Engineer: The site has a distinctive threonine, sitting in a loop just before a helix begins. What protein is this, and what are we starting with?

The target sequence: MTNATGLKIKAIAANIRNKREKKNYTQEYLAYKLSISQNAYSKIELGYTKITLERLFQIAEILEVDAVSLINSD

The starting antibody Fv: VH: DVQLQESGPGLVKPSQSLSLTCSVTGYSITSGYKWSWIRQFPGNKLEWMGYIQYDGSTFFNPSLKSRFSITRDTSKNQFFLKLNSVTTEDTATYYCTRISDTYEYMDFWGQGTSVTVSS VL: DIQLTQTTSSLSASLGDRVTISCRASQDVFRIMNWYQQKPDGTVKLLIYYASKLQSGVPSRFTASGSGRDYSLAISNLEQEDIATYFCQQNAFYPFTFGGGTKLEIK

In silico complex, binder last:
């Protein structure tokens, strides 16, 4: 993983966290909706786990945002 | 064996700031978990105030976030609560807790410290 | 905020009894519900997480169930050490919220 790619993954994880917190959803609730453990979900938000495009779209759907807004920092 | 211990003043005057310390032993607060403050009012009502994560990021109860902060000193393995402009309605027992990383429950609690806000 | 209602604030029972403590949420919390025990000296410990899962070190005479809005904690074969106040707590939505507590006394 290149430095530029690693920074983008961390930024996406941070965007996911920010959007989730603005919805007042807990990590436990997101994990429930995704059918994964809270620990597994937490690793996504910390940038420790690479996420698939499918997972990113599922997260965007749960958060009711455009998936592009999770990729871009705006 | 993880242990959390609250400390701070037992009496604070209205309009002053309340500052509390949680001292953690048996686990480094930078190694994992979320580190949280909960208060219990007279009459038993429990209120979650917020947490600081092991990476230093914070999240606060949306109803309360404008009046307080949660910070840490990683060299002392401590985290702190500062509540500004207190009133008698802030009289409570304050607990520090650890939030589990598998499910978001509070798996370790301090003994609690009683704080009275009175003139 | 999610309101958790424990309609029984105080409960008296005999040693060896079975008691049940109820908790009703103001909306579905998707089984993301925990139970805590607060002893008279103020110490608190987790008993049950995710509606029905028993925390390590907690006696099996503690059980819990529920879904949707309705949850319960049951204590079988009551012992003197069970004198405490019991709180439900949800963590599906922020802020985390607690029930008002049910105080258990042994007569």
């Amino acid at each position: 993983m290149t430095n530029a790619t690693g920074l983008k993954i961390k930024a996406i994880a941070a965007n996911i966290r920010n959007k989730r917190e603005k919805k007042n959803y807990t990590q436990e609730y997101l994990a429930y909706k995704l059918s994964i453990s809270q620990n597994a979900y937490s690793k996504i938000e910390l940038g420790y786990t690479k996420i698939t495009l499918e997972r990113l779209f599922q997260i965007a759907e749960i958060l009711e945002v455009d998936a592009v807004s999770l990729i871009n920092s705006d | 064996d993880v242990q959390l211990q609250e400390s701070g003043p037992g009496l604070v005057k209205p309009s002053q700031s309340l500052s509390l310390t949680c001292s953690v032993t048996g686990y480094s607060i930078t190694s994992g978990y979320k580190w949280s403050w909960i208060r219990q009012f007279p009459g038993n009502k429990l209120e979650w105030m917020g947490y600081i994560q092991y990476d230093g990021s914070t999240f606060f109860n949306p109803s309360l976030k404008s009046r307080f902060s949660i910070t840490r000193d990683t060299s002392k393995n401590q985290f702190f609560l500062k509540l500004n402009s207190v009133t008698t309605e802030d009289t409570a027992t304050y607990y520090c807790t650890r939030i589990s990383d598998t499910y978001e429950y509070m798996d370790f609690w301090g003994q609690g410290t009683s704080v009275t806000v009175s003139s | 905020d999610i309101q958790l209602t424990q309609t029984t604030s105080s409960l008296s029972a005999s040693l060896g009894d079975r008691v049940t403590i109820s908790c009703r949420a103001s909306q579905d919390v998707f089984r993301i519900m925990n139970w805590y025990q607060q002893k008279p000296d103020g110490t608190v410990k987790l008993l049950i997480y995710y509606a029905s899962k028993l925390q390590s070190g907690v006696p099996s005479r503690f059980t819990a169930s529920g879904s949707g809005r309705d949850y319960s904690l049951a204590i079988s074969n009551l012992e003197q050490e069970d004198i405490a106040t019991y709180f439900c707590q949800q963590n599906a939505f922020y802020p985390f919220t607690f029930g008002g507590g049910t105080k258990l006394e042994i007569k």

Analyst: It is a helix-turn-helix protein from Sphingobacteriaceae, possibly just one domain. That threonine, Thr26, lies against CDR-L3. Structures and effects on binding are all computed, reflecting how a structure predictor rates the interface. Numbering is sequential along each chain, and residues without VH or VL belong to the target.

Engineer: In CDR-L1, VL Phe30 rests against Tyr29 and Tyr32. What does VL Phe30Leu do?

Analyst: It is inferior to the starting design by the score. The prediction settles on no reliable pose, so the cause is unclear.

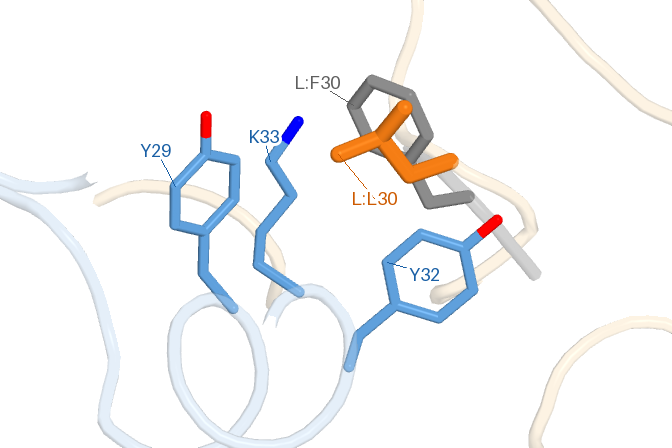
VL Phe30Leu near Tyr29, Tyr32 and Lys33, with the old side chain gray, the new one orange and target residues blue. Only one of the repeated predictions is pictured each time, with dashes for its possible hydrogen bonds; a bond that most other predictions lack is treated as absent in the text.

Engineer: And VL Phe30Pro, facing the same tyrosines?

Analyst: That variant is superior by the score and becomes the incumbent. Proline still meets both rings. Since leucine is also nonpolar, the advantage may come from proline's compact shape or its stiffening of the loop.

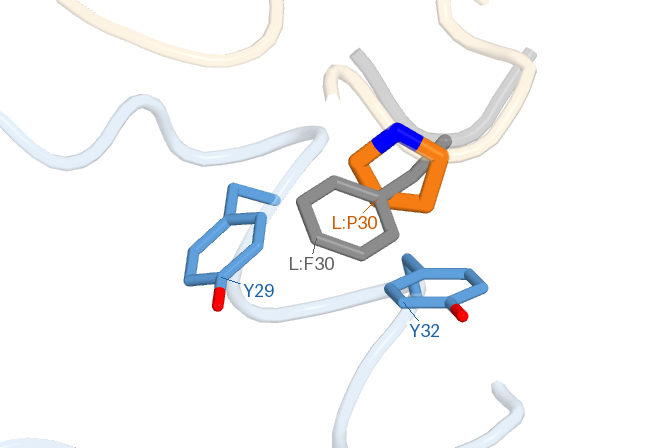
VL Phe30Pro with Tyr29 and Tyr32.

Engineer: VH Gln53, in CDR-H2, has no stable contact with the target. How does VH Gln53Tyr fare?

Analyst: By the score it is superior, so it joins the proline in the incumbent. The ring lies against Arg17, a common pairing for aromatics and arginine. That presumably outweighs the loss of a hydrogen bond from VH Lys34 to Gln27.

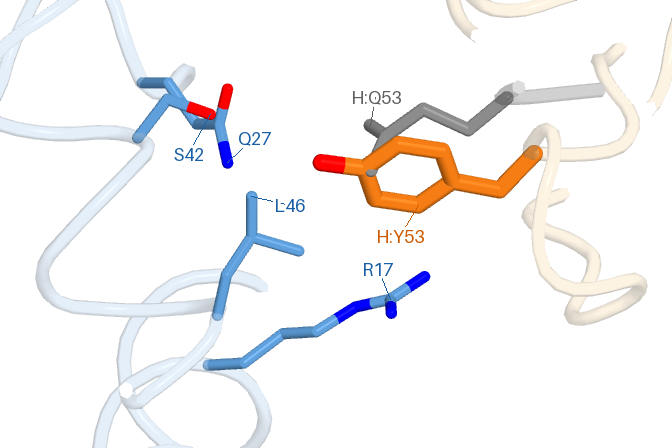
VH Gln53Tyr with Arg17, Gln27, Ser42 and Leu46.

Engineer: VL Phe93 in CDR-L3 leans on Tyr25 and Tyr29. What about VL Phe93Tyr?

Analyst: It comes out inferior to the incumbent. The ring keeps both partners, so the contacts don't explain it. Perhaps the hydroxyl loses water without gaining a hydrogen bond.

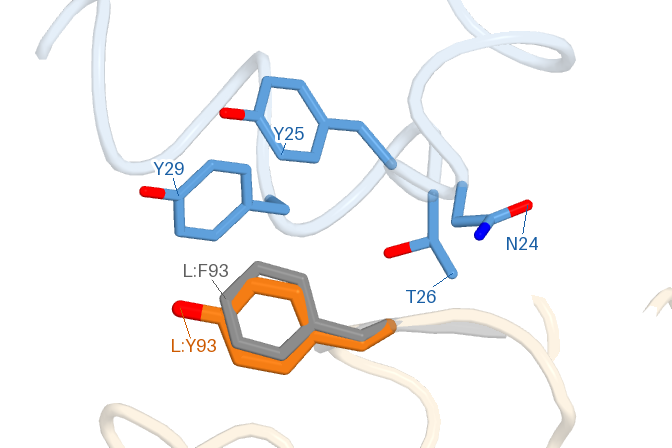
VL Phe93Tyr with Asn24, Tyr25, Thr26 and Tyr29.

Engineer: Its neighbor VL Tyr94 covers Asn24, Tyr25 and Thr26, and bonds to Asn24 backbone to backbone. What happens with VL Tyr94Gln?

Analyst: The score marks it inferior. Glutamine retains those contacts and adds a hydrogen bond to Arg20. A broad, rigid ring probably covers this loop better than a flexible amide.

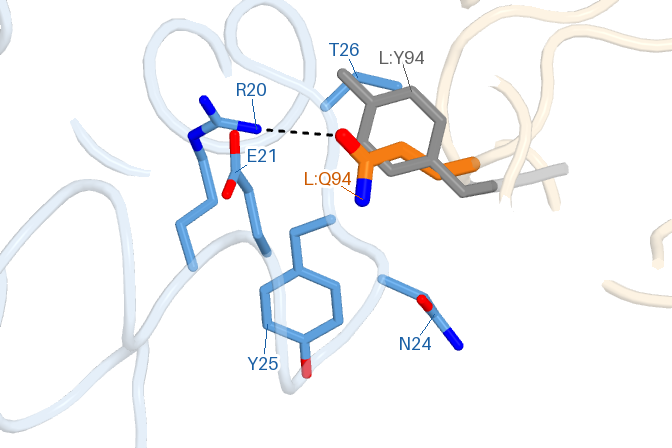
VL Tyr94Gln with Arg20, Glu21, Asn24, Tyr25 and Thr26.

Engineer: VH Glu104 in CDR-H3 hydrogen-bonds to the backbone of Gln27 and Glu28, though it sits near Glu28's like charge. How about VH Glu104Asn?

Analyst: This variant is inferior by the score. Asparagine touches Glu28 but loses the backbone bonds. VH Tyr103 picks up Gln38, while VL Phe96 leaves Thr26. A helix's first turn exposes backbone NH groups, and capping them with a carboxylate seems worth the nearby repulsion.

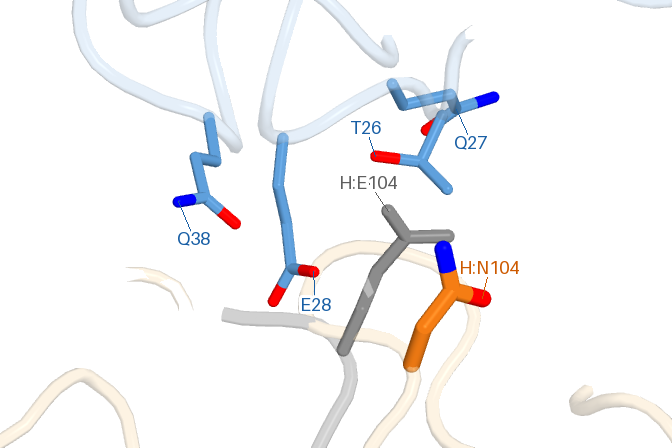
VH Glu104Asn with Thr26, Gln27, Glu28 and Gln38.

Engineer: VL Phe96, in CDR-L3, sits against Thr26. What does VL Phe96His give?

Analyst: The score is about level, and the incumbent stays. Histidine only grazes Thr26, and the like-charge approach of VH Glu104 to Glu28 disappears. The effects may cancel, or both may be minor.

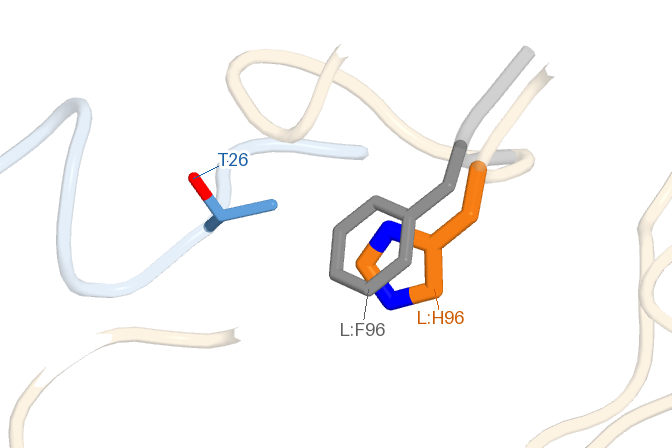
VL Phe96His with Thr26.

Engineer: VH Tyr103 in CDR-H3 lies on Glu28, and VL Pro30 on Tyr29 and Tyr32. What comes of VH Tyr103Leu + VL Pro30Trp?

Analyst: The pair is far inferior by the score, with no dependable pose. Removing the ring from Glu28 or putting bulk in place of proline could be responsible, but neither replacement appears alone.

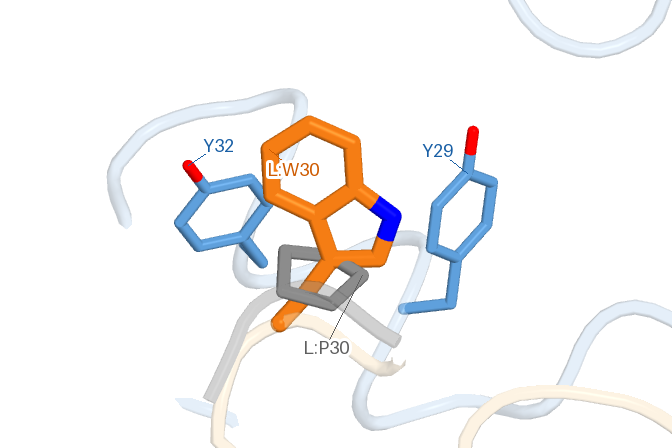
The VL Pro30Trp part of the pair, with Tyr29 and Tyr32.

Engineer: In CDR-L3, VL Asn91 bonds to Thr26 through its backbone and to Glu28 through its side chain. And with VL Asn91Ile?

Analyst: The result is inferior to the incumbent. The Thr26 bond survives, and the VH Glu104 backbone gains one to Glu28. But isoleucine can only press against Glu28, so the likely cost is a nonpolar group where the carboxylate had a polar partner.

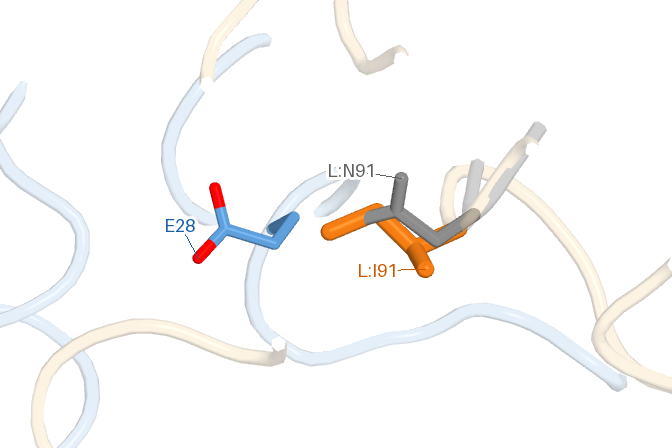
VL Asn91Ile with Glu28.

Engineer: The backbone of VH Thr102, in CDR-H3, bonds to Gln38, and VL Ile32, in CDR-L1, contacts Glu28 and Tyr29. What about VH Thr102Ser + VL Ile32Met?

Analyst: Together they are superior by the score, and both enter the incumbent. Serine merely brushes Gln38 and Asn39. Methionine keeps isoleucine's partners and reaches Tyr32, while VL Pro30 gives up Tyr29. Hydrogen bonds form from VH Lys34 to Gln27, VH Tyr51 to Glu21 and VH Tyr53 to Arg20, and the like-charge approach at VH Glu104 eases. The interface may be settling into a better fit, though neither replacement can take sole credit.

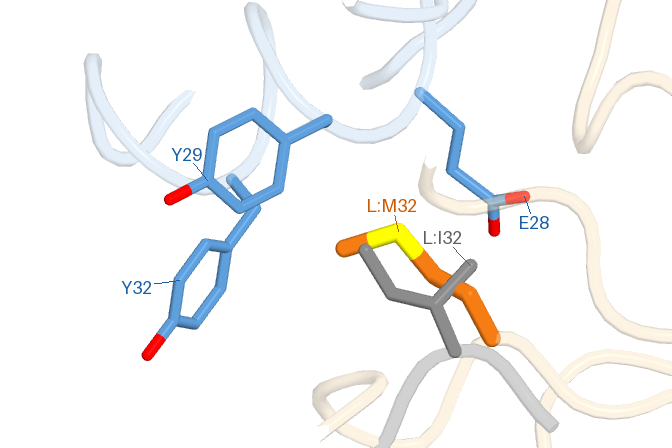
The VL Ile32Met part of the pair, with Glu28, Tyr29 and Tyr32.

Engineer: VH Glu104 now rests on Gln27 while still bonding to the backbone of Gln27 and Glu28. How does VH Glu104Ser compare?

Analyst: By the score, it is inferior. Serine hydrogen-bonds to Glu28 but no longer caps the helix. The bonds from VH Lys34 to Gln27 and VH Tyr53 to Arg20 go, as does VH Tyr103's contact with Glu28. Like asparagine, serine probably lacks the reach and charge needed here.

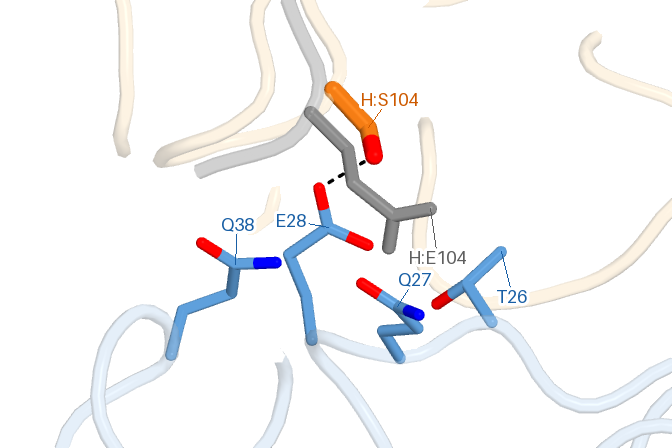
VH Glu104Ser with Thr26, Gln27, Glu28 and Gln38.

Engineer: Back at VL Phe93, against Tyr25 and Tyr29, what does VL Phe93Met do?

Analyst: It roughly ties the incumbent and is not kept. Methionine touches both tyrosines. The VH Asp101 backbone gains a bond to Gln27, while VH Ser57 loses its bond to Arg17 and VL Ala92 its backbone pairing with Thr26. Considering the tyrosine variant too, nonpolar character seems to matter more than a ring.

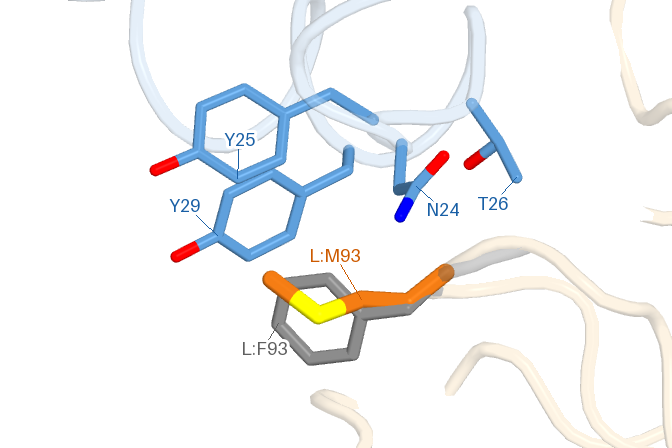
VL Phe93Met with Asn24, Tyr25, Thr26 and Tyr29.

Engineer: And VH Glu104Ser + VL Phe93Met, changing both the helix cap and the ring against Tyr25 and Tyr29?

Analyst: That combination is far inferior by the score, a larger drop than with serine alone. Serine again bonds only to Glu28, and methionine now misses Tyr29. The bonds from VH Lys34 to Gln27, VH Tyr51 to Glu21 and VH Tyr53 to Arg20 vanish. Methionine may be tolerated only while the glutamate holds the helix in place.

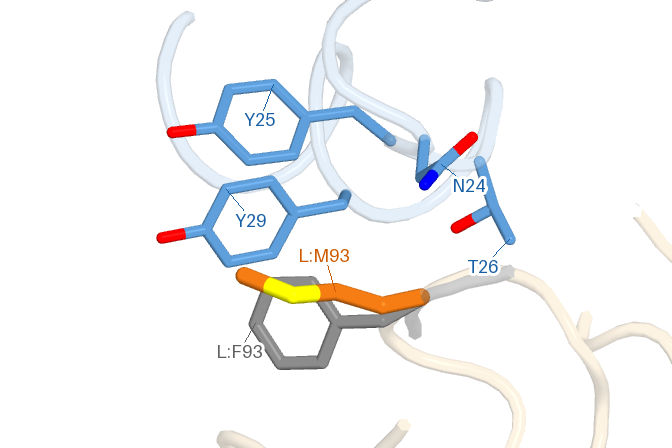
The VL Phe93Met part of the pair, with Asn24, Tyr25, Thr26 and Tyr29.

Engineer: VH Tyr54 in CDR-H2 touches Leu46. What is the effect of VH Tyr54Val?

Analyst: The score hardly moves, so tyrosine stays. Valine still reaches Leu46. VH Tyr53 trades Arg17 and Arg20 for Leu46, VH Tyr51 loses its Glu21 bond, and VH Glu104 gains contact with Gln38. This edge apparently allows more than one arrangement.

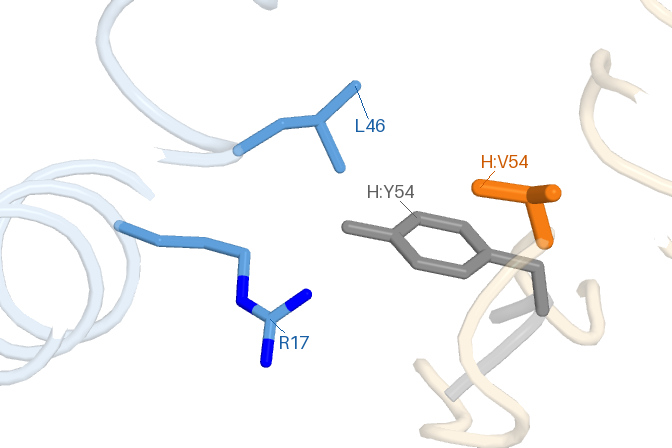
VH Tyr54Val with Arg17 and Leu46.

Engineer: VH Asp101 in CDR-H3 just skims Ser42. What about VH Asp101Tyr?

Analyst: It is on a par with the incumbent and is not adopted. Its backbone bonds to Ser42 and its ring meets Leu46, yet predicted binding is much the same. These contacts may be too peripheral to matter.

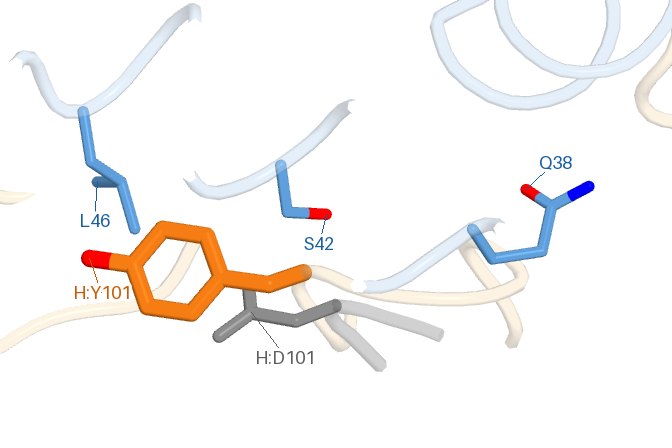
VH Asp101Tyr with Gln38, Ser42 and Leu46.

Engineer: VH Phe59 in CDR-H2 lies against Glu21. How does VH Phe59His turn out?

Analyst: The score rates it inferior. Histidine still touches Glu21, and VL Pro30 regains Tyr29, but VH Tyr53 loses its bonds to Arg20 and Glu21, and VL Tyr94 its bond to Arg20. The larger nonpolar ring may help support that network.

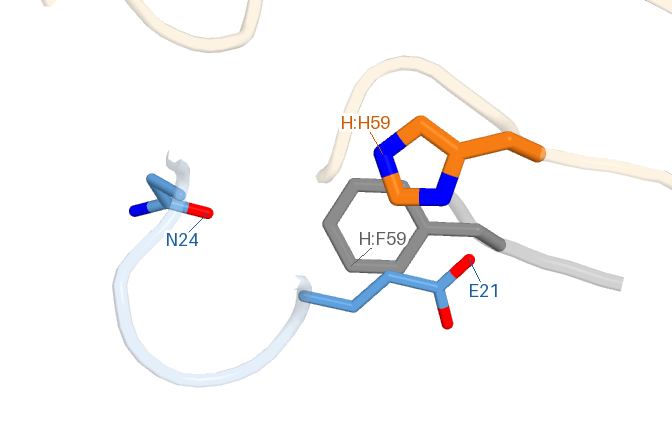
VH Phe59His with Glu21 and Asn24.

Engineer: Which design is best overall?

Analyst: The one carrying VH Gln53Tyr + VH Thr102Ser + VL Phe30Pro + VL Ile32Met. It is far superior to the start by the score, and its interface is predicted with confidence.

Its sequence: VH: DVQLQESGPGLVKPSQSLSLTCSVTGYSITSGYKWSWIRQFPGNKLEWMGYIYYDGSTFFNPSLKSRFSITRDTSKNQFFLKLNSVTTEDTATYYCTRISDSYEYMDFWGQGTSVTVSS VL: DIQLTQTTSSLSASLGDRVTISCRASQDVPRMMNWYQQKPDGTVKLLIYYASKLQSGVPSRFTASGSGRDYSLAISNLEQEDIATYFCQQNAFYPFTFGGGTKLEIK

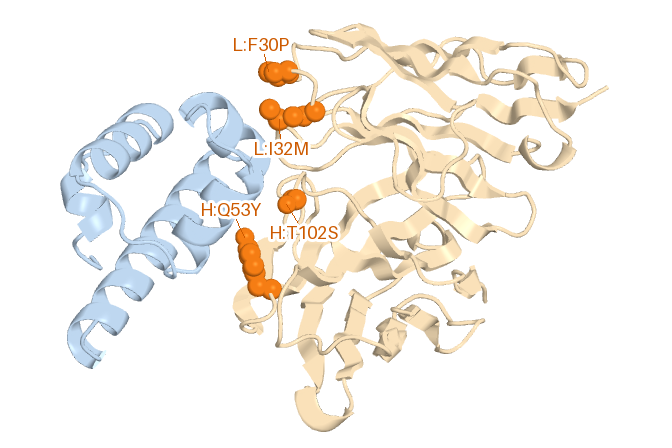
The whole final complex, with the target pale blue, the binder pale orange and side chains that differ from the start as orange spheres.

Engineer: So what does this target want from a binder?

Analyst: The predictions favor glutamate at VH 104, capping the helix at Gln27 and Glu28. CDR-L3 should follow the loop from Asn24 to Thr26 with backbone hydrogen bonds, offering polar asparagine at VL 91, nonpolar phenylalanine at VL 93 and tyrosine at VL 94. By Tyr29 and Tyr32, they favor proline at VL 30, and methionine at VL 32 as paired with serine at VH 102. Around Arg17, Arg20 and Glu21, they favor tyrosine at VH 53 and phenylalanine at VH 59, with VH Tyr51, VH Asp55 and VH Ser57 supplying polar partners.

VH 54, VH 101 and VL 96 look more tolerant. The predictions argue against short neutral residues at VH 104, especially alongside methionine at VL 93. They also disfavor leucine at VL 30, isoleucine at VL 91, an added hydroxyl at VL 93, glutamine at VL 94 and histidine at VH 59.